The target was a type II toxin-antitoxin system VapC family toxin from an unclassified Mesorhizobium.

Target sequence: MVDSSVALNWVMPDEDRALTEDLMDIVATTGAVVPALFRIEVGNSLLMGARRKRIEDGYIHEALDLIGQLPLRVDKSGADYIWDTTIDLAAAYGLTLYDATYLESAIRLELPLATLDAGLARAAKLAGVPSPWPQQHV

Starting nanobody, numbered sequentially along the chain: QVQLVESGGGLVRPGGSLRLSCAASGSSFSEYAMGWYRQAPGKQRELVARITVGGVTFYADSVKGRFTISRDNAKNAVYLQMNSLKPEDTAVYYCNAVNGDYGGLQYWGQGTQVTVSS

Structure prediction before any mutation:
């Protein structure tokens, strides 16, 4: 699983990629899984970045094209669990329902979860979901 | 290091019940997510149920409503109550302990056979 924070890190010109650079190569080769909400989250974050002058308006489509070239597969079953297991995870670990959607899918599909969000990373650890990185972010 | 020993497997009629137990030895049992997996002949091992450190439970769709995972941190044990057993539940059942840190050390039991047959 790859969340929007990792995907945005790959395309935002002002972010440090030391932790995510090798993961991008792995994802480009073997693919990754994302929930249906991923494209909305990435698109909205790029729009907000342009409104706040963090990126130029002309860069939005370049960033989306770069992410869109990756072999990302959508978890089509994840929506069935949102008002069941997913909301329980969100309540138990103080997550947004969006973040818990990634966590539920990673557990059910038995996948590692890559995120730069410390709250989601901590919840993943407690749920037994491994990180694809050598160390935990604080 | 965690060592896991399963028990409670056996032969049971369709519609019957079994309770699997997994005894854990080693440090920090309460820091692990615990799970039950199963592997039928000629099939891949599949997740049956998981219980997080915080006590949130997960079930495969094929067992939801029939199986219940629980944990007892005071006894260093995890349980799988299996009700309304079907021939399709026949498998070797494995206890699993996992910490979600990078490298994701997983510990596995030796497995216990569950056979559901007339």
């Amino acid at each position: 699983m790859v969340d929007s924070s990792v995907a945005l890190n790959w395309v935002m010109p002002d972010e440090d990629r030391a932790l995510t650079e090798d993961l991008m190569d792995i994802v480009a080769t073997t693919g990754a899984v994302v929930p249906a909400l991923f494209r909305i989250e990435v698109g909205n974050s790029l729009l907000m970045g342009a409104r706040r002058k963090r990126i130029e308006d002309g860069y939005i489509h370049e960033a989306l094209d770069l992410i869109g070239q990756l072999p990302l597969r959508v978890d089509k079953s994840g929506a069935d669990y949102i008002w069941d297991t997913t909301i329980d995870l969100a309540a138990a670990y103080g997550l947004t329902l969006y973040d818990a959607t990634y966590l539920e899918s990673a557990i059910r599909l038995e996948l590692p979860l890559a995120t730069l969000d410390a709250g989601l990373a901590r919840a993943a650890k407690l749920a037994g979901v491994p990180s694809p990185w050598p160390q935990q972010h604080v | 290091q965690v060592q896991l020993v399963e028990s409670g497997g056996g032969l049971v009629r369709p519609g019957g019940s079994l309770r699997l137990s997994c005894a854990a030895s080693g440090s920090s049992f309460s820091e692990y997510a615990m799970g039950w997996y199963r592997q039928a002949p000629g099939k891949q091992r599949e997740l049956v149920a998981r219980i997080t450190v915080g006590g949130v439970t997960f079930y495969a769709d094929s067992v939801k409503g029939r199986f219940t995972i629980s944990r007892d941190n005071a006894k260093n044990a995890v349980y799988l109550q299996m009700n309304s057993l079907k021939p399709e539940d026949t498998a070797v059942y494995y206890c699993n302990a996992v910490n979600g840190d990078y490298g994701g050390l997983q510990y596995w039991g030796q497995g216990t056979q569950v056979t559901v047959s007339s």

All structures and outcomes described here were computed, and none was measured in an experiment.

## Trial 1: Positions 54 and 58

The first substitutions were Gly54 to Thr and Phe58 to Tyr, both in the binder's CDR2. The Gly54 backbone had hydrogen-bonded to target Tyr93, while Phe58 lay against target Thr85, Leu89, Glu104 and Ile107. With this pair, predicted binding ended up worse, and the starting design remained the reference, the best so far. The variant could not be placed reliably on the target, leaving the responsible substitution unidentified.

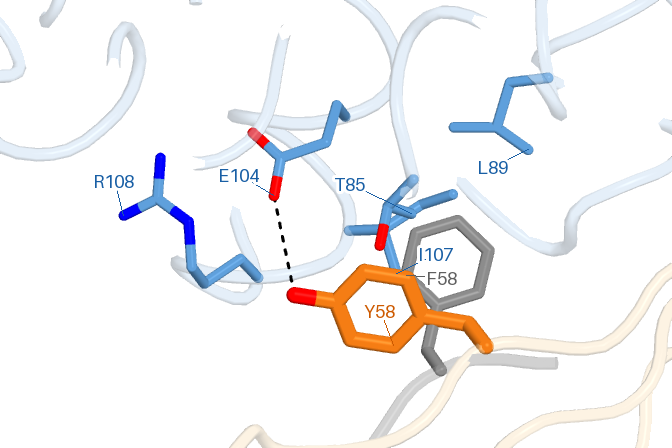
Phe58 to Tyr near Thr85, Leu89, Glu104 and Ile107, with the old side chain gray, the new one orange and target residues blue. In every panel, a dashed line is a polar contact in that particular model; the text counts only contacts that most of the models share.

## Trial 2: Positions 52 and 98

Thr52 to Ala in CDR2 accompanied Val98 to Arg in CDR3. Thr52 had hydrogen-bonded to target Tyr93 and touched Ala127; Val98 rested on target Gly128. Once both were in the sequence, predicted affinity was far higher, and this variant became the reference.

Ala52 still touched Ala127, while Arg98 kept the Gly128 contact and added a salt bridge to target Glu110. Nearby, binder Arg50 gained a hydrogen bond to the Ala127 backbone, and binder Val56 exchanged target Leu89 for Ala92 and Tyr93. The binder's hydrogen bonds from positions 52 and 54 to Tyr93, and from Asp61 to Tyr81, disappeared. Charge pairing and a closer fit may both have helped, but their shares could not be separated.

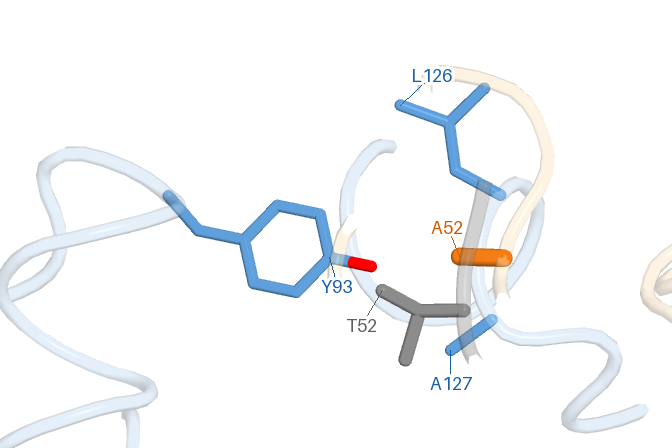
Thr52 to Ala beside target Tyr93, Leu126 and Ala127.

## Trial 3: Position 102

Tyr102 to Arg replaced a CDR3 ring that lay against target Pro132, Trp133 and Pro134. Computed affinity turned out lower. Arg102 found no lasting partner, and the backbone hydrogen bond between binder Gly100 and target Ser131 was lost. A flexible, charged chain probably suited this proline and tryptophan surface less well than a flat ring.

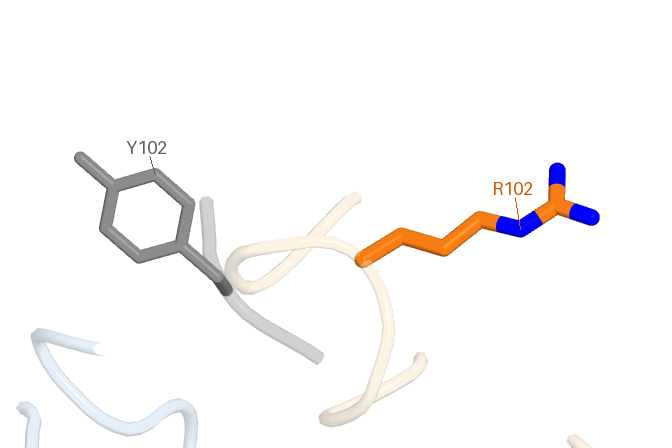
Tyr102 to Arg, with the old binder laid onto the new pose.

## Trial 4: Position 52

Ala52 to Ile enlarged a side chain that touched target Ala127. Of the two designs, the reference was predicted to be the far better binder.

Ile52 reached target Tyr93 as well as Ala127, and new polar contacts appeared, including a salt bridge from binder Arg50 to target Glu110. However, binder Ala33 and Arg50 lost their hold on Ala127, and binder Val53 lost its backbone bond to target Leu126. The branched side chain seemed to wedge its neighbors away from the target.

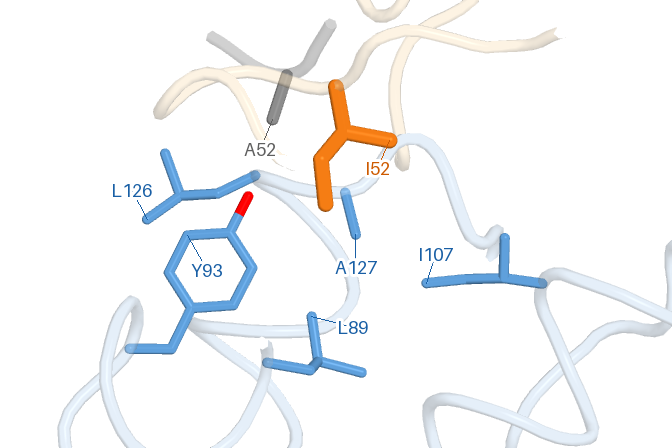
Ala52 to Ile among target Tyr93, Leu126 and Ala127.

## Trial 5: Positions 99 and 101

Asn99 to Ser and Asp101 to Thr both altered CDR3. Asn99 had only grazed target Gly128 and Pro130, whereas Asp101 formed a salt bridge with target Lys125. The modelled binder ended up binding far worse.

Ser99 remained just as peripheral, Thr101 merely brushed Lys125, Pro130 and Ser131, and binder Gly100 lost its bond to Ser131. Loss of the charge pair was a likely cause, although an effect of Ser99 on loop shape could not be excluded.

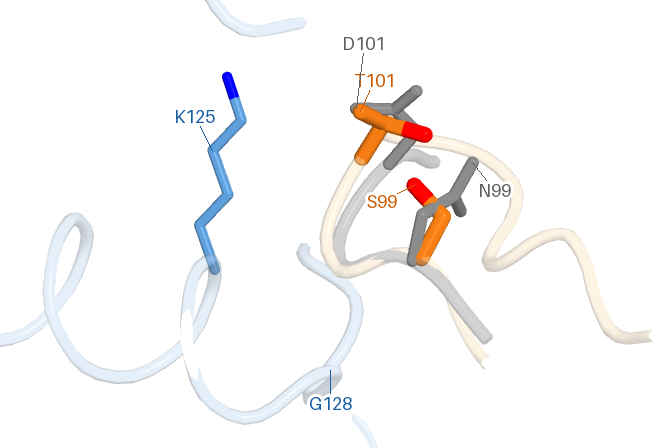
Asn99 to Ser and Asp101 to Thr near target Lys125 and Gly128.

## Trial 6: Positions 53 and 102

Val53 to Ile was paired with Tyr102 to Gly. Val53 touched target Leu126 and shared a backbone hydrogen bond with it; Tyr102 covered target Pro132 through Pro134. With these in place, expected affinity was lower.

Ile53 preserved both interactions, but Gly102 made no persistent contact, and binder Gly100 again released target Ser131. The missing ring was the more plausible cause.

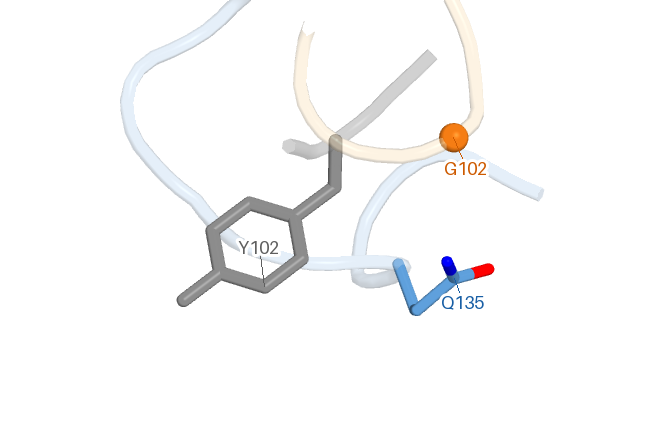
Tyr102 to Gly near target Gln135, with the old binder laid onto the new pose.

## Trial 7: Positions 99 and 100

Asn99 to Met and Gly100 to Arg changed adjacent CDR3 residues, the first skimming target Gly128 and Pro130, the second bonded through its backbone to target Ser131. Predicted affinity turned out far lower. No dependable binding arrangement emerged. Glycine permits a close approach and unusual backbone angles, which arginine may have prevented, though methionine could also have interfered.

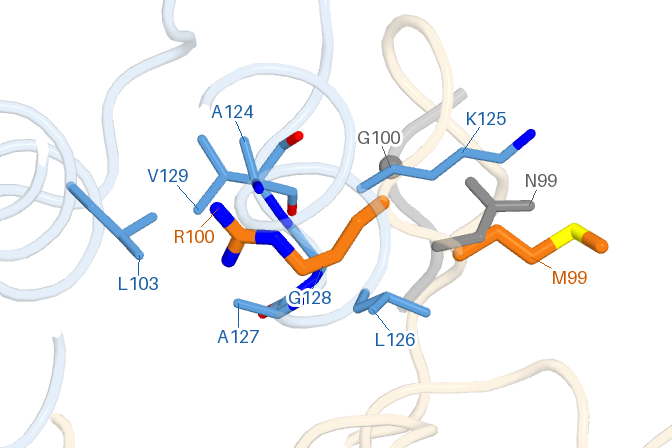
Asn99 to Met and Gly100 to Arg, laid onto the reference pose near target Ala124 through Val129.

## Trial 8: Positions 33 and 104

Ala33 to Leu in CDR1 came with Gly104 to Phe in CDR3. Ala33 sat against target Ala127, and Gly104 lightly touched target Pro130. Between variant and reference, the prediction favored the reference by a wide margin. The variant's position on the target was uncertain. Both substitutions added considerable bulk, so crowding at either site was conceivable.

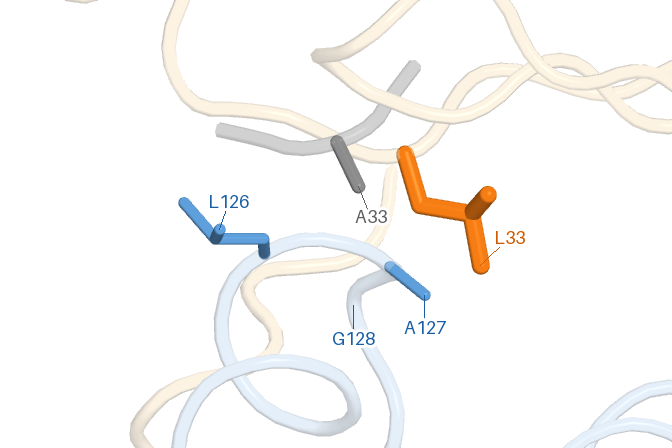
Ala33 to Leu beside target Leu126, Ala127 and Gly128.

## Trial 9: Positions 53 and 102

Val53 to Tyr and Tyr102 to Met altered the contacts with target Leu126 and target Pro132 through Pro134, respectively. This binder ended up with far worse predicted binding. No credible complex was obtained. Tyrosine may have been too large beside Leu126, and methionine, although hydrophobic, lacked the flat face of the ring it replaced.

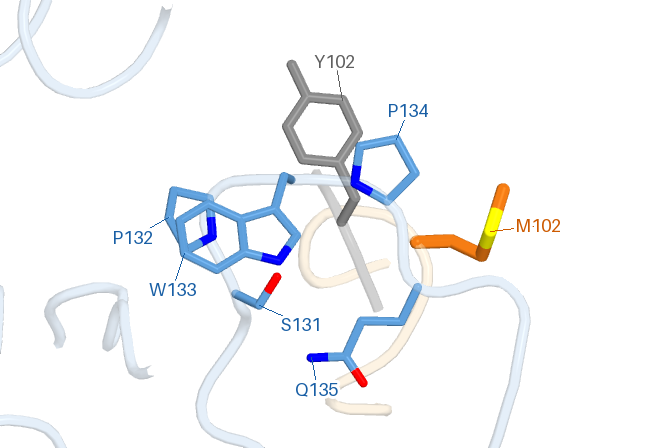
Tyr102 to Met alongside target Ser131 through Gln135.

## Trial 10: Positions 52 and 101

Ala52 to Trp was combined with Asp101 to Leu. Ala52 had touched target Ala127, and Asp101 had paired with target Lys125. Once both were introduced, computed affinity was far lower. There were no trustworthy contacts to inspect, but bulk at 52 and loss of the acid at 101 had each accompanied a large predicted setback before.

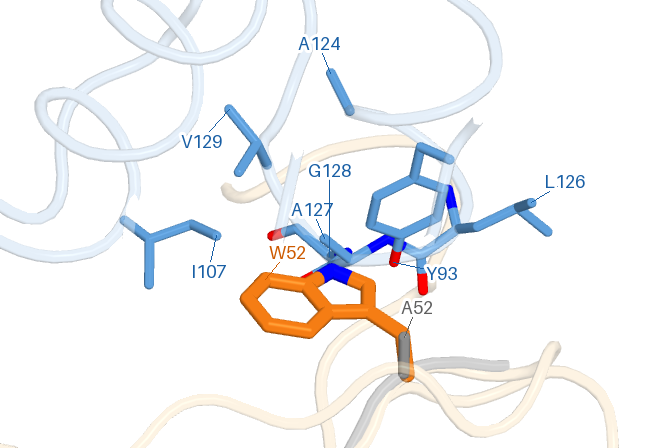
Ala52 to Trp, laid onto the reference pose near target Tyr93, Ile107 and Ala127.

## Trial 11: Positions 98 and 100

Arg98 to Lys accompanied Gly100 to Arg. Arg98 engaged target Glu110 and Gly128, while Gly100 bonded to the backbone of target Ser131. Expected affinity turned out far lower. The binder found no well-defined placement. Since lysine retained the positive charge, suspicion fell mainly on Arg100, which was shared with trial 7 but never tested alone.

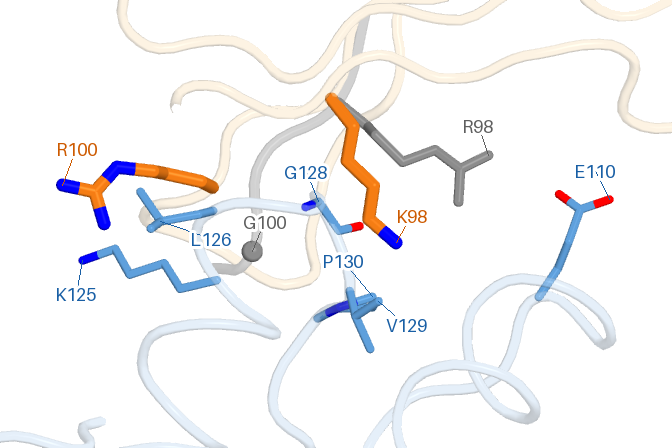
Arg98 to Lys and Gly100 to Arg, laid onto the reference pose near target Glu110, Lys125 and Gly128.

## Trial 12: Positions 53 and 56

Val53 to Ile and Val56 to Asp changed two CDR2 valines, which touched target Leu126 and target Ala92 and Tyr93, respectively. Of the two designs, the reference was the far stronger predicted binder. The variant's pose was unresolved. Ile53 had kept its contacts in trial 6, so the likelier problem was Asp56, a charge costly to strip of water against a largely nonpolar patch.

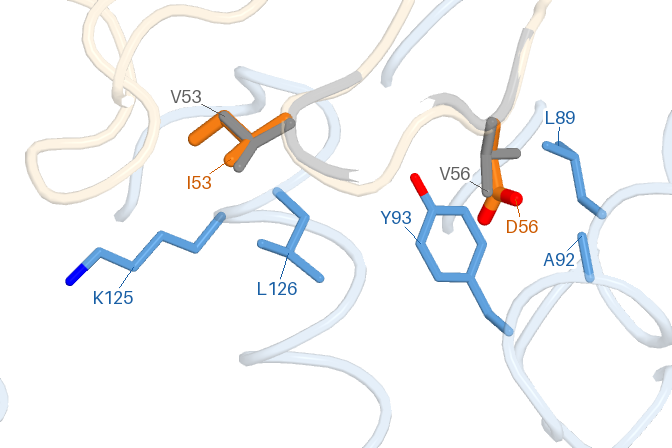
Val53 to Ile and Val56 to Asp, laid onto the reference pose near target Ala92, Tyr93 and Leu126.

## Trial 13: Position 58

Phe58 to Tyr was made alone. In the reference, Phe58 lay against target Thr85, Ile107 and Arg108. The binder ended up with better predicted binding and became the new reference.

Tyr58 contacted target Thr85, Leu89, Glu104 and Ile107 and hydrogen-bonded to Glu104, while binder Arg50 gained a bond to the target's Gly128 backbone. Tyrosine apparently suited this mixed surface, offering a ring to its nonpolar groups and a hydroxyl to the acid. In hindsight, Thr54 was the likelier liability in trial 1, although the surrounding sequence had since changed.

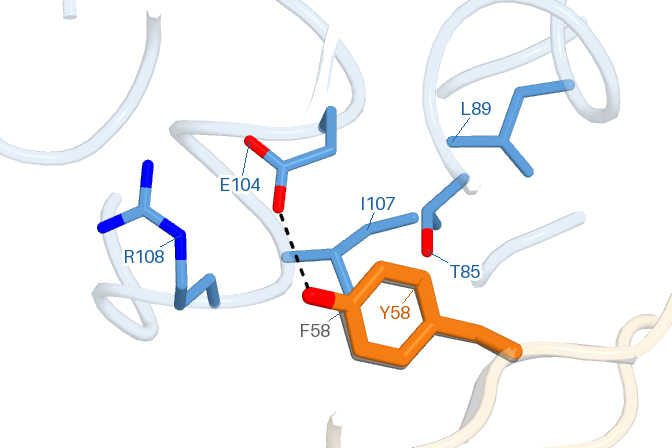
Phe58 to Tyr among target Thr85, Leu89, Glu104, Ile107 and Arg108.

## Trial 14: Positions 59 and 102

Tyr59 to Val was paired with Tyr102 to Phe. Tyr59, in CDR2, only brushed target Thr85, whereas Tyr102 covered target Pro132 through Pro134. With both in the sequence, predicted affinity was essentially unchanged, and the reference was retained.

Val59 had no regular partner, and binder Arg50 lost its bonds to the target backbone, but Phe102 kept all three contacts. This suggested that the ring at 102 mattered more than its hydroxyl.

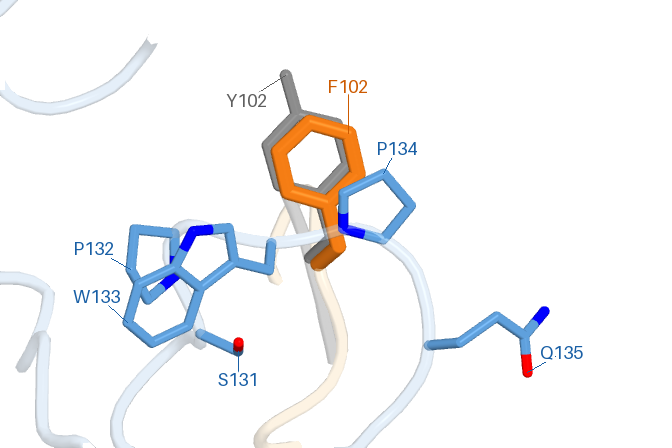
Tyr102 to Phe beside target Pro132, Trp133 and Pro134.

## Trial 15: Positions 98 and 102

Arg98 to Lys and Tyr102 to Thr replaced the residue touching target Glu110 and Gly128 and the ring on target Pro132 through Pro134. Modelled affinity turned out lower.

Lys98 kept the salt bridge but lost Gly128, and Thr102 only grazed target Gln135. The hydrogen bonds from binder Arg50 to Gly128 and binder Gly100 to Ser131 also vanished. Reduced packing at either substituted position could have been responsible.

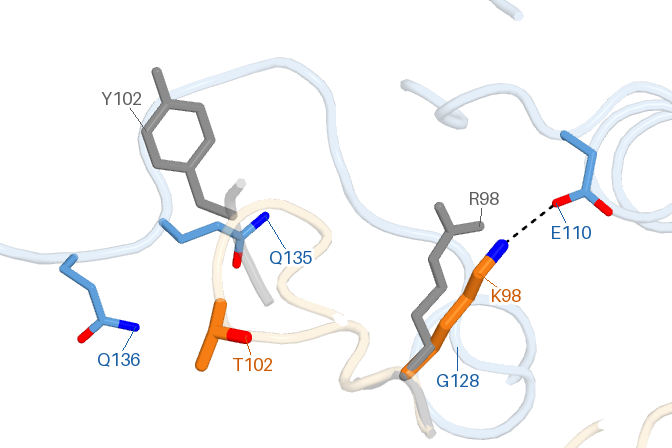
Arg98 to Lys and Tyr102 to Thr near target Glu110, Gly128 and Gln135, with the old binder laid onto the new pose.

## Trial 16: Position 104

Gly104 to Ala added a methyl group where CDR3 skimmed target Pro130. Of the pair, the reference was expected to bind better.

Ala104 made no consistent contact, binder Arg50 lost its bond to target Gly128, and binder Lys64 lost a salt bridge to target Asp88. The local contacts offered little explanation; the loop may have needed glycine's conformational freedom.

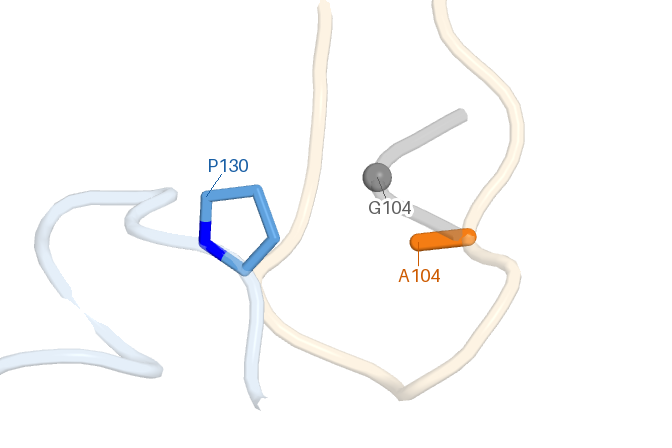
Gly104 to Ala near target Pro130.

## Trial 17: Positions 53 and 103

Val53 to Ala came with Gly103 to Gln. Val53 engaged target Leu126 through both packing and a backbone bond, and Gly103 in CDR3 lightly touched target Ser131. Predicted binding ended up worse.

Ala53 retained the backbone bond but lost the packing, and Gln103 found no stable partner. Binder Ala52 also left target Ala127, and binder Arg50 released Gly128. Alanine was perhaps too short to hold CDR2 in place, though Gln103 may have contributed.

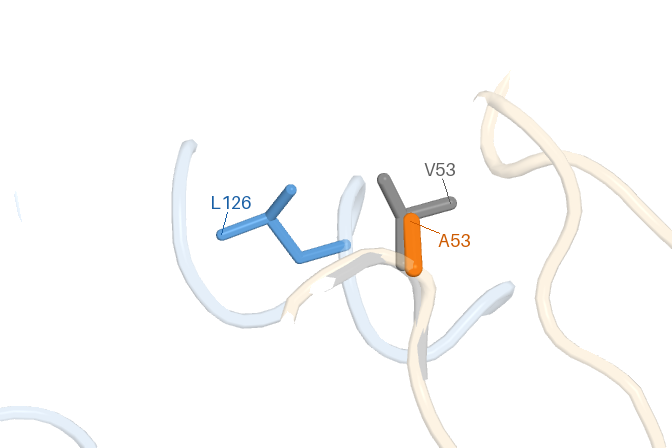
Val53 to Ala beside target Leu126.

## Trial 18: Position 102

Tyr102 to Gly, this time alone, removed the ring lying on target Pro132, Trp133 and Pro134. Once it was made, computed affinity was lower.

Gly102 held no lasting contact, and binder Gly100, Arg50 and Lys64 lost their links to target Ser131, Gly128 and Asp88, respectively. Binder Asp101 gained packing against target Lys125, apparently too little to compensate. The ring therefore seemed both to cover its own patch and to steady the neighboring backbone bond.

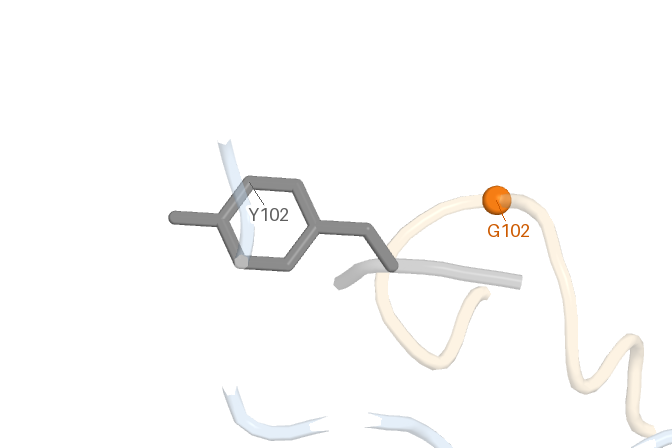
Tyr102 to Gly, with the old binder laid onto the new pose.

## What the predictions favored

The best design came from trial 13 and carried Thr52 to Ala, Phe58 to Tyr and Val98 to Arg. It was predicted to bind far better than the starting nanobody, with moderate confidence in the modelled interface.

Final sequence: QVQLVESGGGLVRPGGSLRLSCAASGSSFSEYAMGWYRQAPGKQRELVARIAVGGVTYYADSVKGRFTISRDNAKNAVYLQMNSLKPEDTAVYYCNARNGDYGGLQYWGQGTQVTVSS

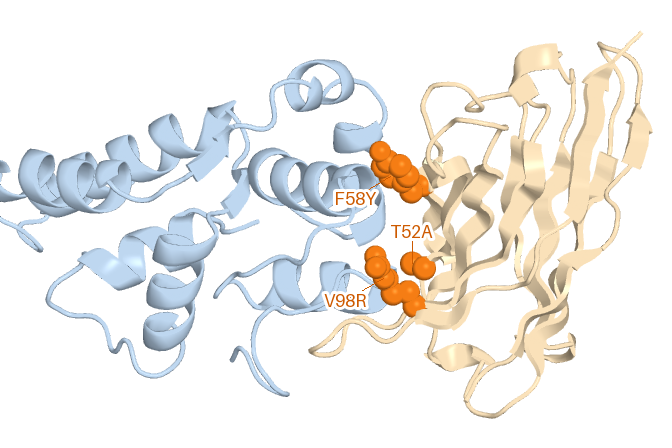
The final complex, with the target pale blue, the binder pale orange and the side chains that differ from the start as orange spheres.

The predictions favored a close fit around target Leu126 through Gly128, with small side chains at binder positions 33 and 52, a medium aliphatic one at 53, and Arg50 bonding to the target backbone. On the target's helices, they favored nonpolar Val56 against Ala92 and Tyr93, and Tyr58 with its hydroxyl bonded to Glu104. In CDR3, the preferred arrangement placed Arg98 opposite target Glu110, Asp101 opposite target Lys125, and a tyrosine or phenylalanine ring at 102 against target Pro132 through Pro134. Framework residues added support, Tyr37 at target Glu110 and Lys64 at target Asp84 and Asp88.

The clearest features to avoid were bulk at 52, a nonaromatic residue at 102 and replacement of Gly104. Evidence from paired substitutions also argued, less firmly, against enlarging Ala33, putting an acid at 56, removing the acid at 101, or replacing the glycines at 54, 100 and 103.